# A Nanobody Against a Bacterial Carbohydrate-Binding Protein, Edit by Edit

Target, a carbohydrate-binding protein from a Bacillota bacterium: MQDVFVDGRIAVKPMPVYQGRRATVKYKGLLAQSGAQKVYMHVGYGQDWKNSTDIPMSYVGGQCWQTDVTIDGTDRLNFCFRDNGGNWDNNWGMNWAVEIL
Binder at the start, a nanobody: QVQLQESGGGLVQAGGSLRLSCAASGRISSILYMGWFRQAPGKEREFVAAVRWSSGRTYYADSVKGRFTISRDNAKNTVFLQMNSLKPEDTAVYYCAGEKKLTYPSGSSDSAYWGKGTQVTVSS

Structure prediction before any mutation:
């Protein structure tokens, strides 16, 4: 089963995500294509990015990074990405969001 | 501090071509990437293409790969989007964007500069 990448940069499975369950996130955006040595997923919940945290991602080949996220909040999962050198990919300020059911 | 001005939009028949331009002025040294996004009515703004300013390396959304080409002219601080084999589903307002270097994320942040947009309409 192939992952569905939105505009070629991110994939979330399942979509939408469910409170209390896991989702798998894959990332092939600008940090990955620029050769980052470490990538972290920065997540938060709702409009205010409540309970924000950084989740280390694993390289899975093909300039792709992956992690599982346990959905510990409500409303929506907001996220963006950073490397270990102070660089961020926040989708030109729009970030990414997935609805939580 | 950075102004972006798009041009080159218009009406074109399916299968046709358009070339968009984006001229950047102001404090452009803070920009790492220049790119194009588009927004069709009733849809969210989506990524189209980007170029890393320092190296010229290009990036494309899967939906436009092979049909669109982004390029730059460093002397004129201008980015171009050559759009070939246009389809009705390419109809949208196209926005030029410049991404700044960030040290941390923000919500609805001003982490990027945006142009006002240029309309592209592809008729069948």

Residues are numbered sequentially along each chain. Nobody has measured binding here: the structures and the effects of every edit come from a structure prediction model.

The site on the target centers on W92, in a loop rich in asparagines (N90, N91, N95), beside W88 and the acidic D89 on a strand. To one side lies a short helix with L30, L31, Q33 and S34; to the other, loop residues D7 and R9. The starting nanobody covers W92 with framework F37, F47 and W114, CDR2 A50, and CDR3 A97, E99 and A112. Its CDR1 Y33 and CDR2 Y59 reach the target's helix. Each candidate below is compared with the reference, the best design so far.

1. With respect to the target, is the G98N candidate predicted to improve on the reference? No, the two are roughly equal, and the reference stays. Position 98, in CDR3, makes only marginal contact with the target's W92, as glycine or as asparagine. Binder S111 loses its hydrogen bonds to the target's N90 and G93, while Y59 gains one to S34. The contacts don't clearly account for the even result.

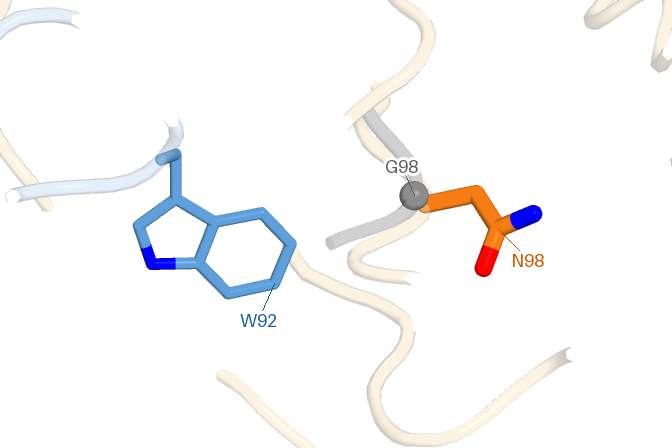
Close-up of the G98N edit near the target's W92, with the old side chain in gray, the new one in orange and target residues in blue. The close-ups each come from a single predicted structure, whose polar contacts are dashed; a bond that most other predictions lack is treated as absent in the text.

2. Assess whether S111I damages predicted binding to the target. It does; binding is expected to suffer, and the edit is dropped. The CDR3 serine hydrogen-bonds to the target's N90 and to the backbone of G93. The model can't settle on a placement for I111. A likely reason is polarity: isoleucine's side chain can't form hydrogen bonds.

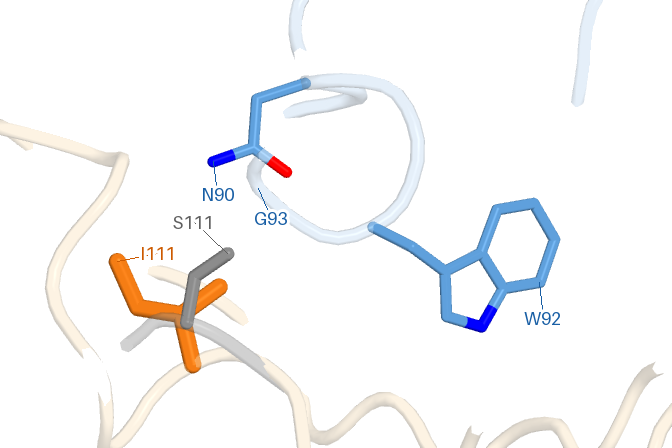
Close-up of the S111I edit, with the target's N90, W92 and G93.

3. Suppose A112F were present. Would this become a poorer binder of the target? Yes, a poorer one by prediction, so the reference stands. A112, late in CDR3, rests its small methyl group against the target's W92. F112 has no reliable modelled position, so its contacts can't be read. Its much greater bulk may simply not fit.

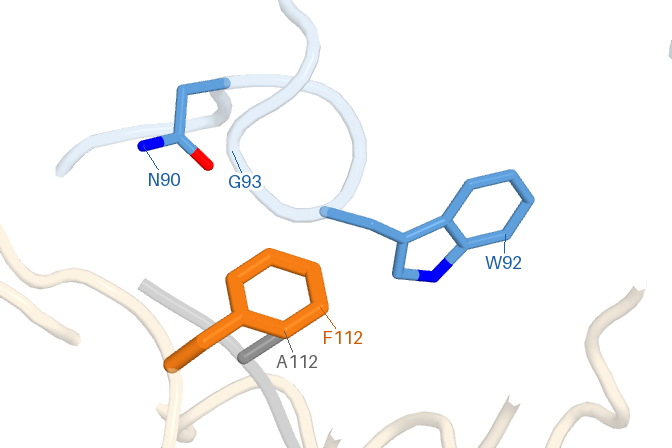
Close-up of the A112F edit, with the target's N90, W92 and G93.

4. With E99Q, is binding to the target tightened or loosened? Tightened, by the model's estimate, and Q99 joins the reference. The CDR3 glutamate bonds to the backbone of the target's W92 and packs against that residue, but its negative charge sits close to the target's D89. Glutamine keeps both contacts. Being neutral, it probably helps by removing the repulsion.

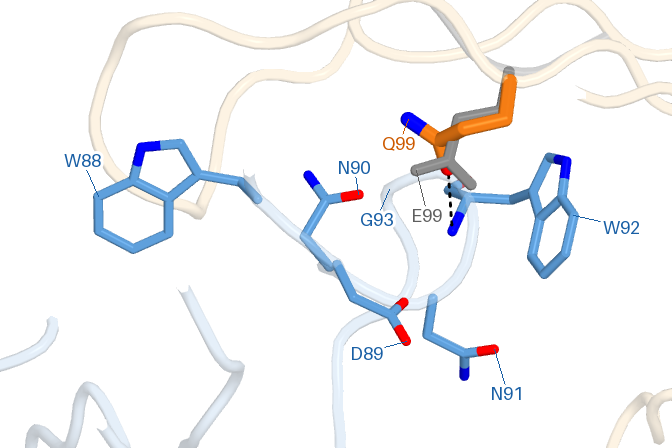
Close-up of the E99Q edit, with the target's W88, D89, N90, N91, W92 and G93.

5. Does Y59G plus A112S make this a weaker binder of the target? Yes, weaker by prediction, and neither edit is kept. In CDR2, Y59 lies against the target's L30 and Q33; G59 has no side chain and keeps only a faint contact with Q33. In CDR3, S112 still packs on W92 and adds a hydrogen bond to its backbone. The lost tyrosine surface may matter, but the pair was tried together, so the blame can't be assigned.

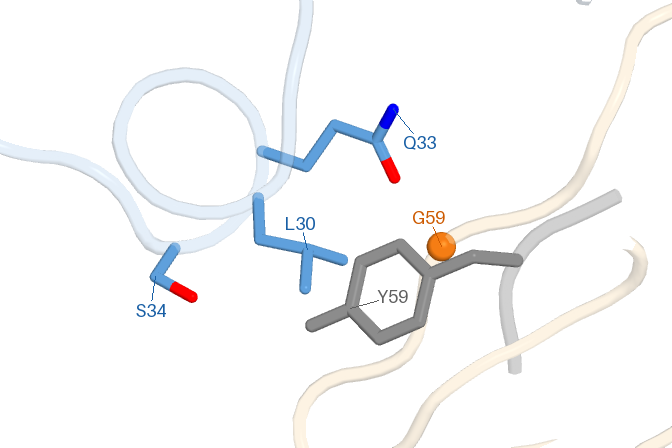
Close-up of the Y59G edit, with the target's L30, Q33 and S34.

6. Is Y104F plus S106Y tolerated without loss of predicted affinity? Yes, tolerated with affinity about unchanged, though the reference isn't replaced. Both positions are in CDR3. The backbone of Y104 hydrogen-bonds to the target's W88, whereas F104 makes no lasting contact. S106 touches the target's C80; Y106 leans on H42 and W49 instead. Neighboring P105 also gains contact with N90, so losses and gains may roughly cancel.

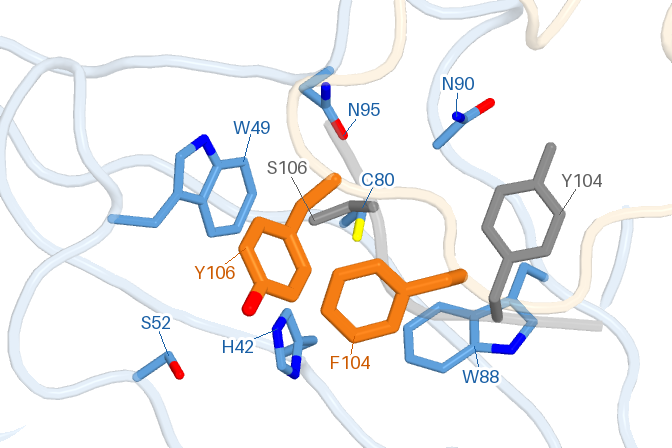
Close-up of the Y104F and S106Y edits, with the target's H42, W49, S52, C80, W88, N90 and N95.

7. Would Y33R be an improvement on the reference, as far as the target is concerned? No, it is a predicted step backward, and Y33 remains. This CDR1 tyrosine packs on the target's L30. R33 gives up that contact and lies against W92, while Q99 loses its hydrogen bond to the backbone of W92. A charged side chain is probably a poor substitute for an aromatic one beside nonpolar L30.

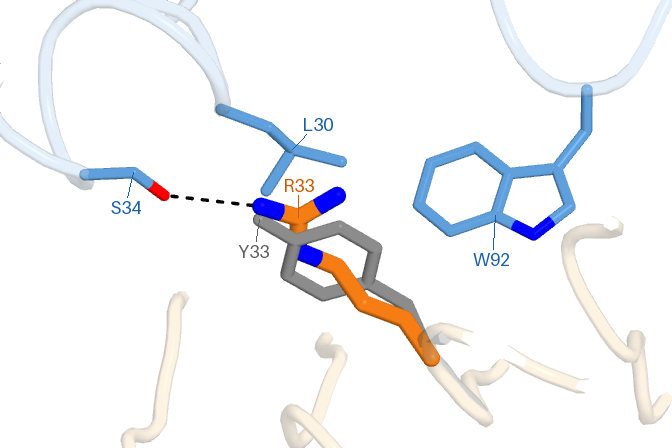
Close-up of the Y33R edit, with the target's L30, S34 and W92.

8. Assess whether A97V plus S111H damages predicted binding to the target. It does; binding is modelled as poorer, and both edits are discarded. In CDR3, V97 packs on the target's W92 just as A97 does. H111 only grazes N90 and G93, where S111 hydrogen-bonds to both. Losing those bonds is a plausible cause, but the two edits aren't separated here.

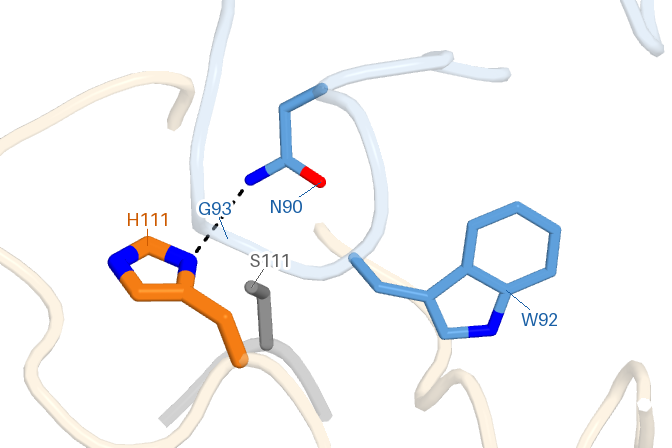
Close-up of the S111H edit, with the target's N90, W92 and G93.

9. Suppose R57S plus Y59V were present. Would the binder become a poorer one for this target? No, a far better one by prediction, and both CDR2 edits enter the reference. S57 keeps the hydrogen bond that R57 makes to the backbone of the target's Q33, and also packs on S34. V59 holds on to L30, trading Q33 for R9. Elsewhere, binder A97 and Q99 gain hydrogen bonds to W92 and W88. Smaller side chains may allow a closer fit, but the credit belongs to the pair.

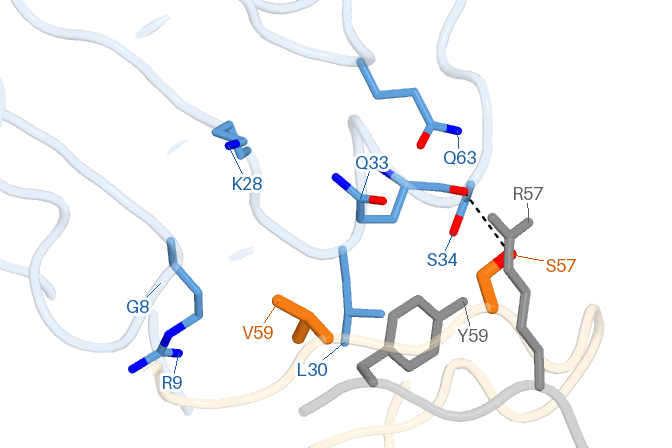
Close-up of the R57S and Y59V edits, with the target's G8, R9, K28, L30, Q33, S34 and Q63.

10. With A112T, is binding to the target tightened or loosened? Loosened, the prediction says, and A112 stays. T112 still packs on the target's W92 and even adds a hydrogen bond to its backbone. Meanwhile A97 loses its bond to W92, and Q99 loses its bonds to W88 and W92. Threonine's extra size may disturb these neighbors.

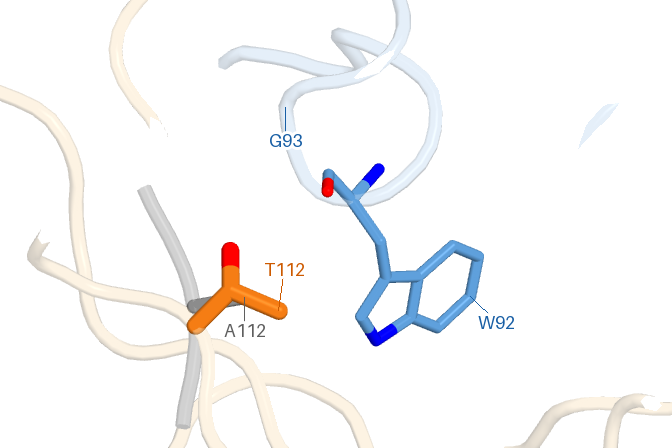
Close-up of the A112T edit, with the target's W92 and G93.

11. Does V59I make this a weaker binder of the target? Yes, much weaker by prediction, and V59 is retained. I59 keeps V59's contacts with the target's R9 and L30 and adds G29 and Q33. However, S57 no longer packs on S34, and A97 and Q99 each lose a hydrogen bond, to W92 and W88. Isoleucine is just as nonpolar and only slightly larger, so the contacts don't fully explain so large a drop.

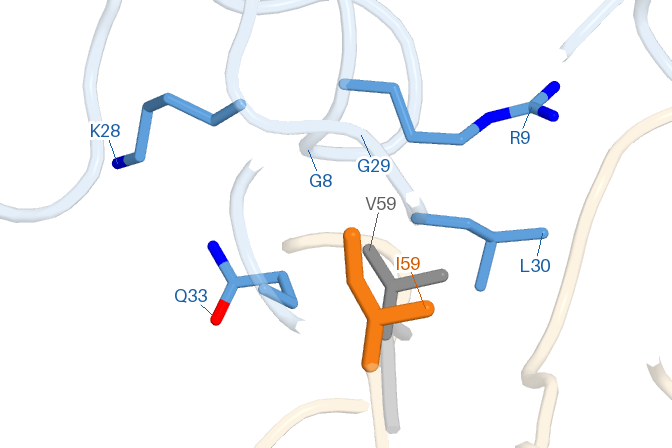
Close-up of the V59I edit, with the target's G8, R9, K28, G29, L30 and Q33.

12. Is L32Y tolerated without loss of predicted affinity? No, affinity is expected to fall, and L32 stays. The CDR1 leucine has only slight contact with the target's N87 and W88. Y32 packs on N87 and hydrogen-bonds to it, yet Q99 loses its bond to W88, and the backbone of S106 loses its bonds to N90 and N95. The bulkier side chain may cost more in CDR3 than it earns locally.

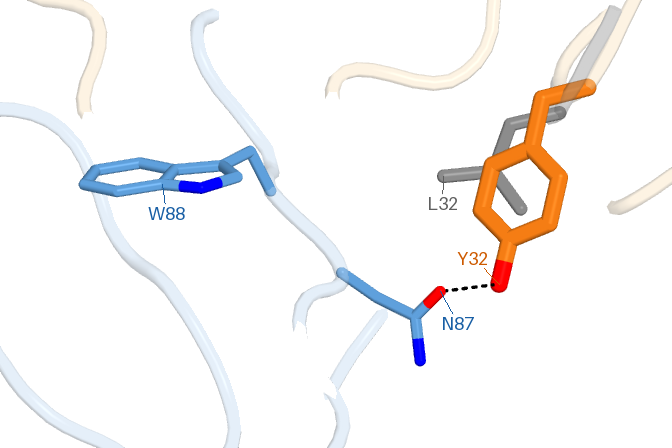
Close-up of the L32Y edit, with the target's N87 and W88.

13. Is the V59K candidate predicted to be an improvement on the reference against this target? No, it is a large step backward, and V59 stays again. K59 hydrogen-bonds to the backbones of the target's G8 and K28 and packs on G8 and Q33, but it abandons R9 and L30. A97 and Q99 also lose bonds to W92 and W88. Lysine's positive charge is probably unwelcome beside the target's own K28.

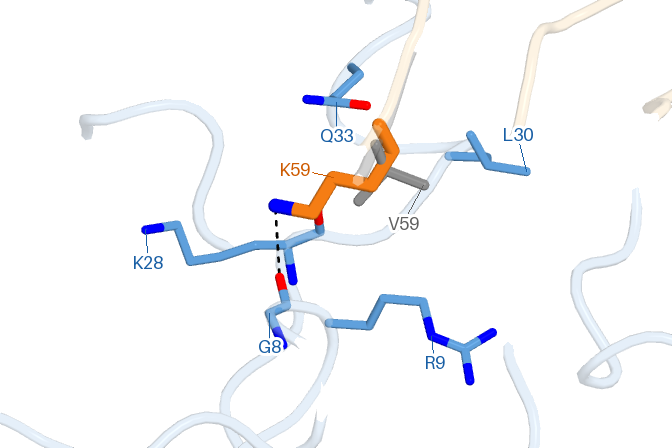
Close-up of the V59K edit, with the target's G8, R9, K28, L30 and Q33.

14. Assess whether Y33F damages predicted binding to the target. It doesn't; binding is predicted to improve, and F33 joins the reference. Y33 now packs on the target's L30, D89 and W92. F33 keeps all three and adds L31. Q99 and L102 gain contacts with N90, though the backbone of S106 loses its bonds to N90 and N95. Dropping the polar hydroxyl probably suits these largely nonpolar surroundings.

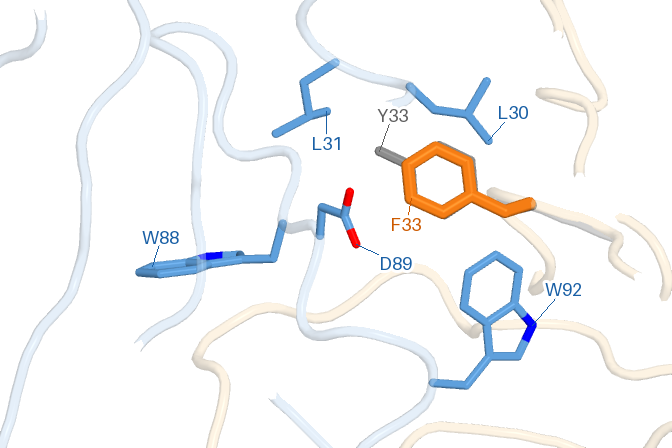
Close-up of the Y33F edit, with the target's L30, L31, W88, D89 and W92.

15. Suppose V59I were present, now alongside F33. Would this become a poorer binder of the target? No, about as good as before by prediction, so V59 simply stays. I59 packs on the target's R9 and L30, as V59 does, and adds Q33. This time no other contacts are lost, which fits the even result. The same edit can evidently score differently in a different background.

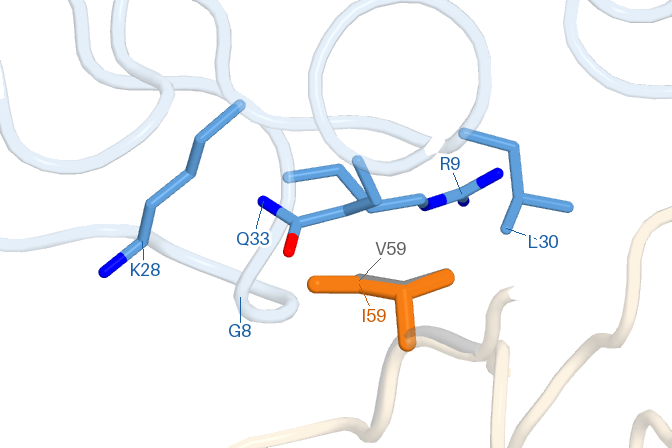
Close-up of the V59I edit made alongside F33, with the target's G8, R9, K28, L30 and Q33.

16. With F33I, is binding to the target tightened or loosened? Loosened, according to the model, and F33 is kept. I33 still packs on the target's L30 and W92 but loses L31 and D89. S57 also gives up its hydrogen bond to Q33. Isoleucine is nonpolar but smaller and not aromatic, so it probably covers less of this surface.

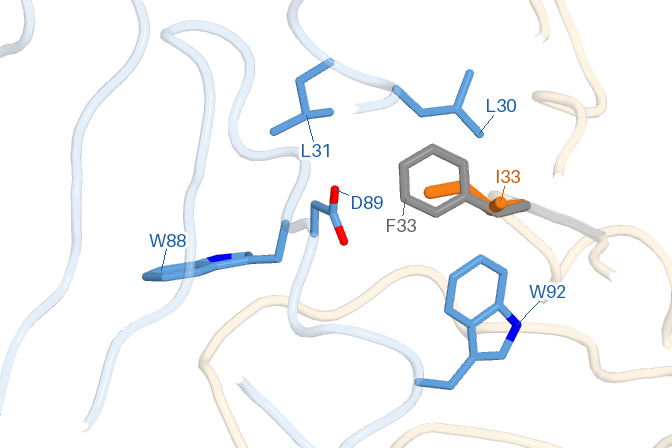
Close-up of the F33I edit, with the target's L30, L31, W88, D89 and W92.

The best design carries four edits, E99Q, R57S, Y59V and Y33F, and is predicted to be far better than the start: QVQLQESGGGLVQAGGSLRLSCAASGRISSILFMGWFRQAPGKEREFVAAVRWSSGSTVYADSVKGRFTISRDNAKNTVFLQMNSLKPEDTAVYYCAGQKKLTYPSGSSDSAYWGKGTQVTVSS

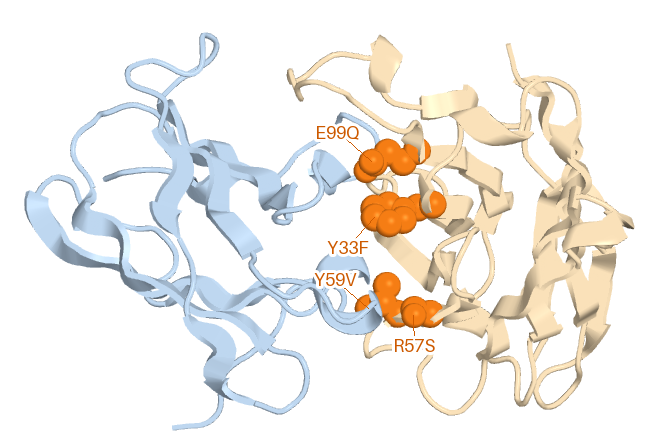
The whole final complex, with the target in pale blue, the binder in pale orange and the side chains that differ from the start as orange spheres.

What does this target want from a binder? The predictions favor an interface built around the target's W92, covered by framework F37 and F47 together with small CDR3 residues. At position 112, alanine is favored: phenylalanine and threonine both do worse, and serine fails in a pair that leaves its own effect unclear. At 99, a neutral side chain that can hydrogen-bond is preferred to an acid near the target's D89. At 111, serine's small polar side chain is favored over isoleucine, and probably over histidine, which was tried only with A97V.

Over the target's helix, position 33 calls for a flat aromatic residue, with phenylalanine ahead of tyrosine and both arginine and isoleucine poorer. Serine at 57 and valine at 59 work well as a pair, though their separate shares are unknown. At 59, lysine is best avoided, while isoleucine ranges from harmful to neutral depending on its neighbors. A new contact is no guarantee of gain: T112, Y32 and K59 all add hydrogen bonds to the target, yet each is predicted to bind less well as bonds elsewhere disappear.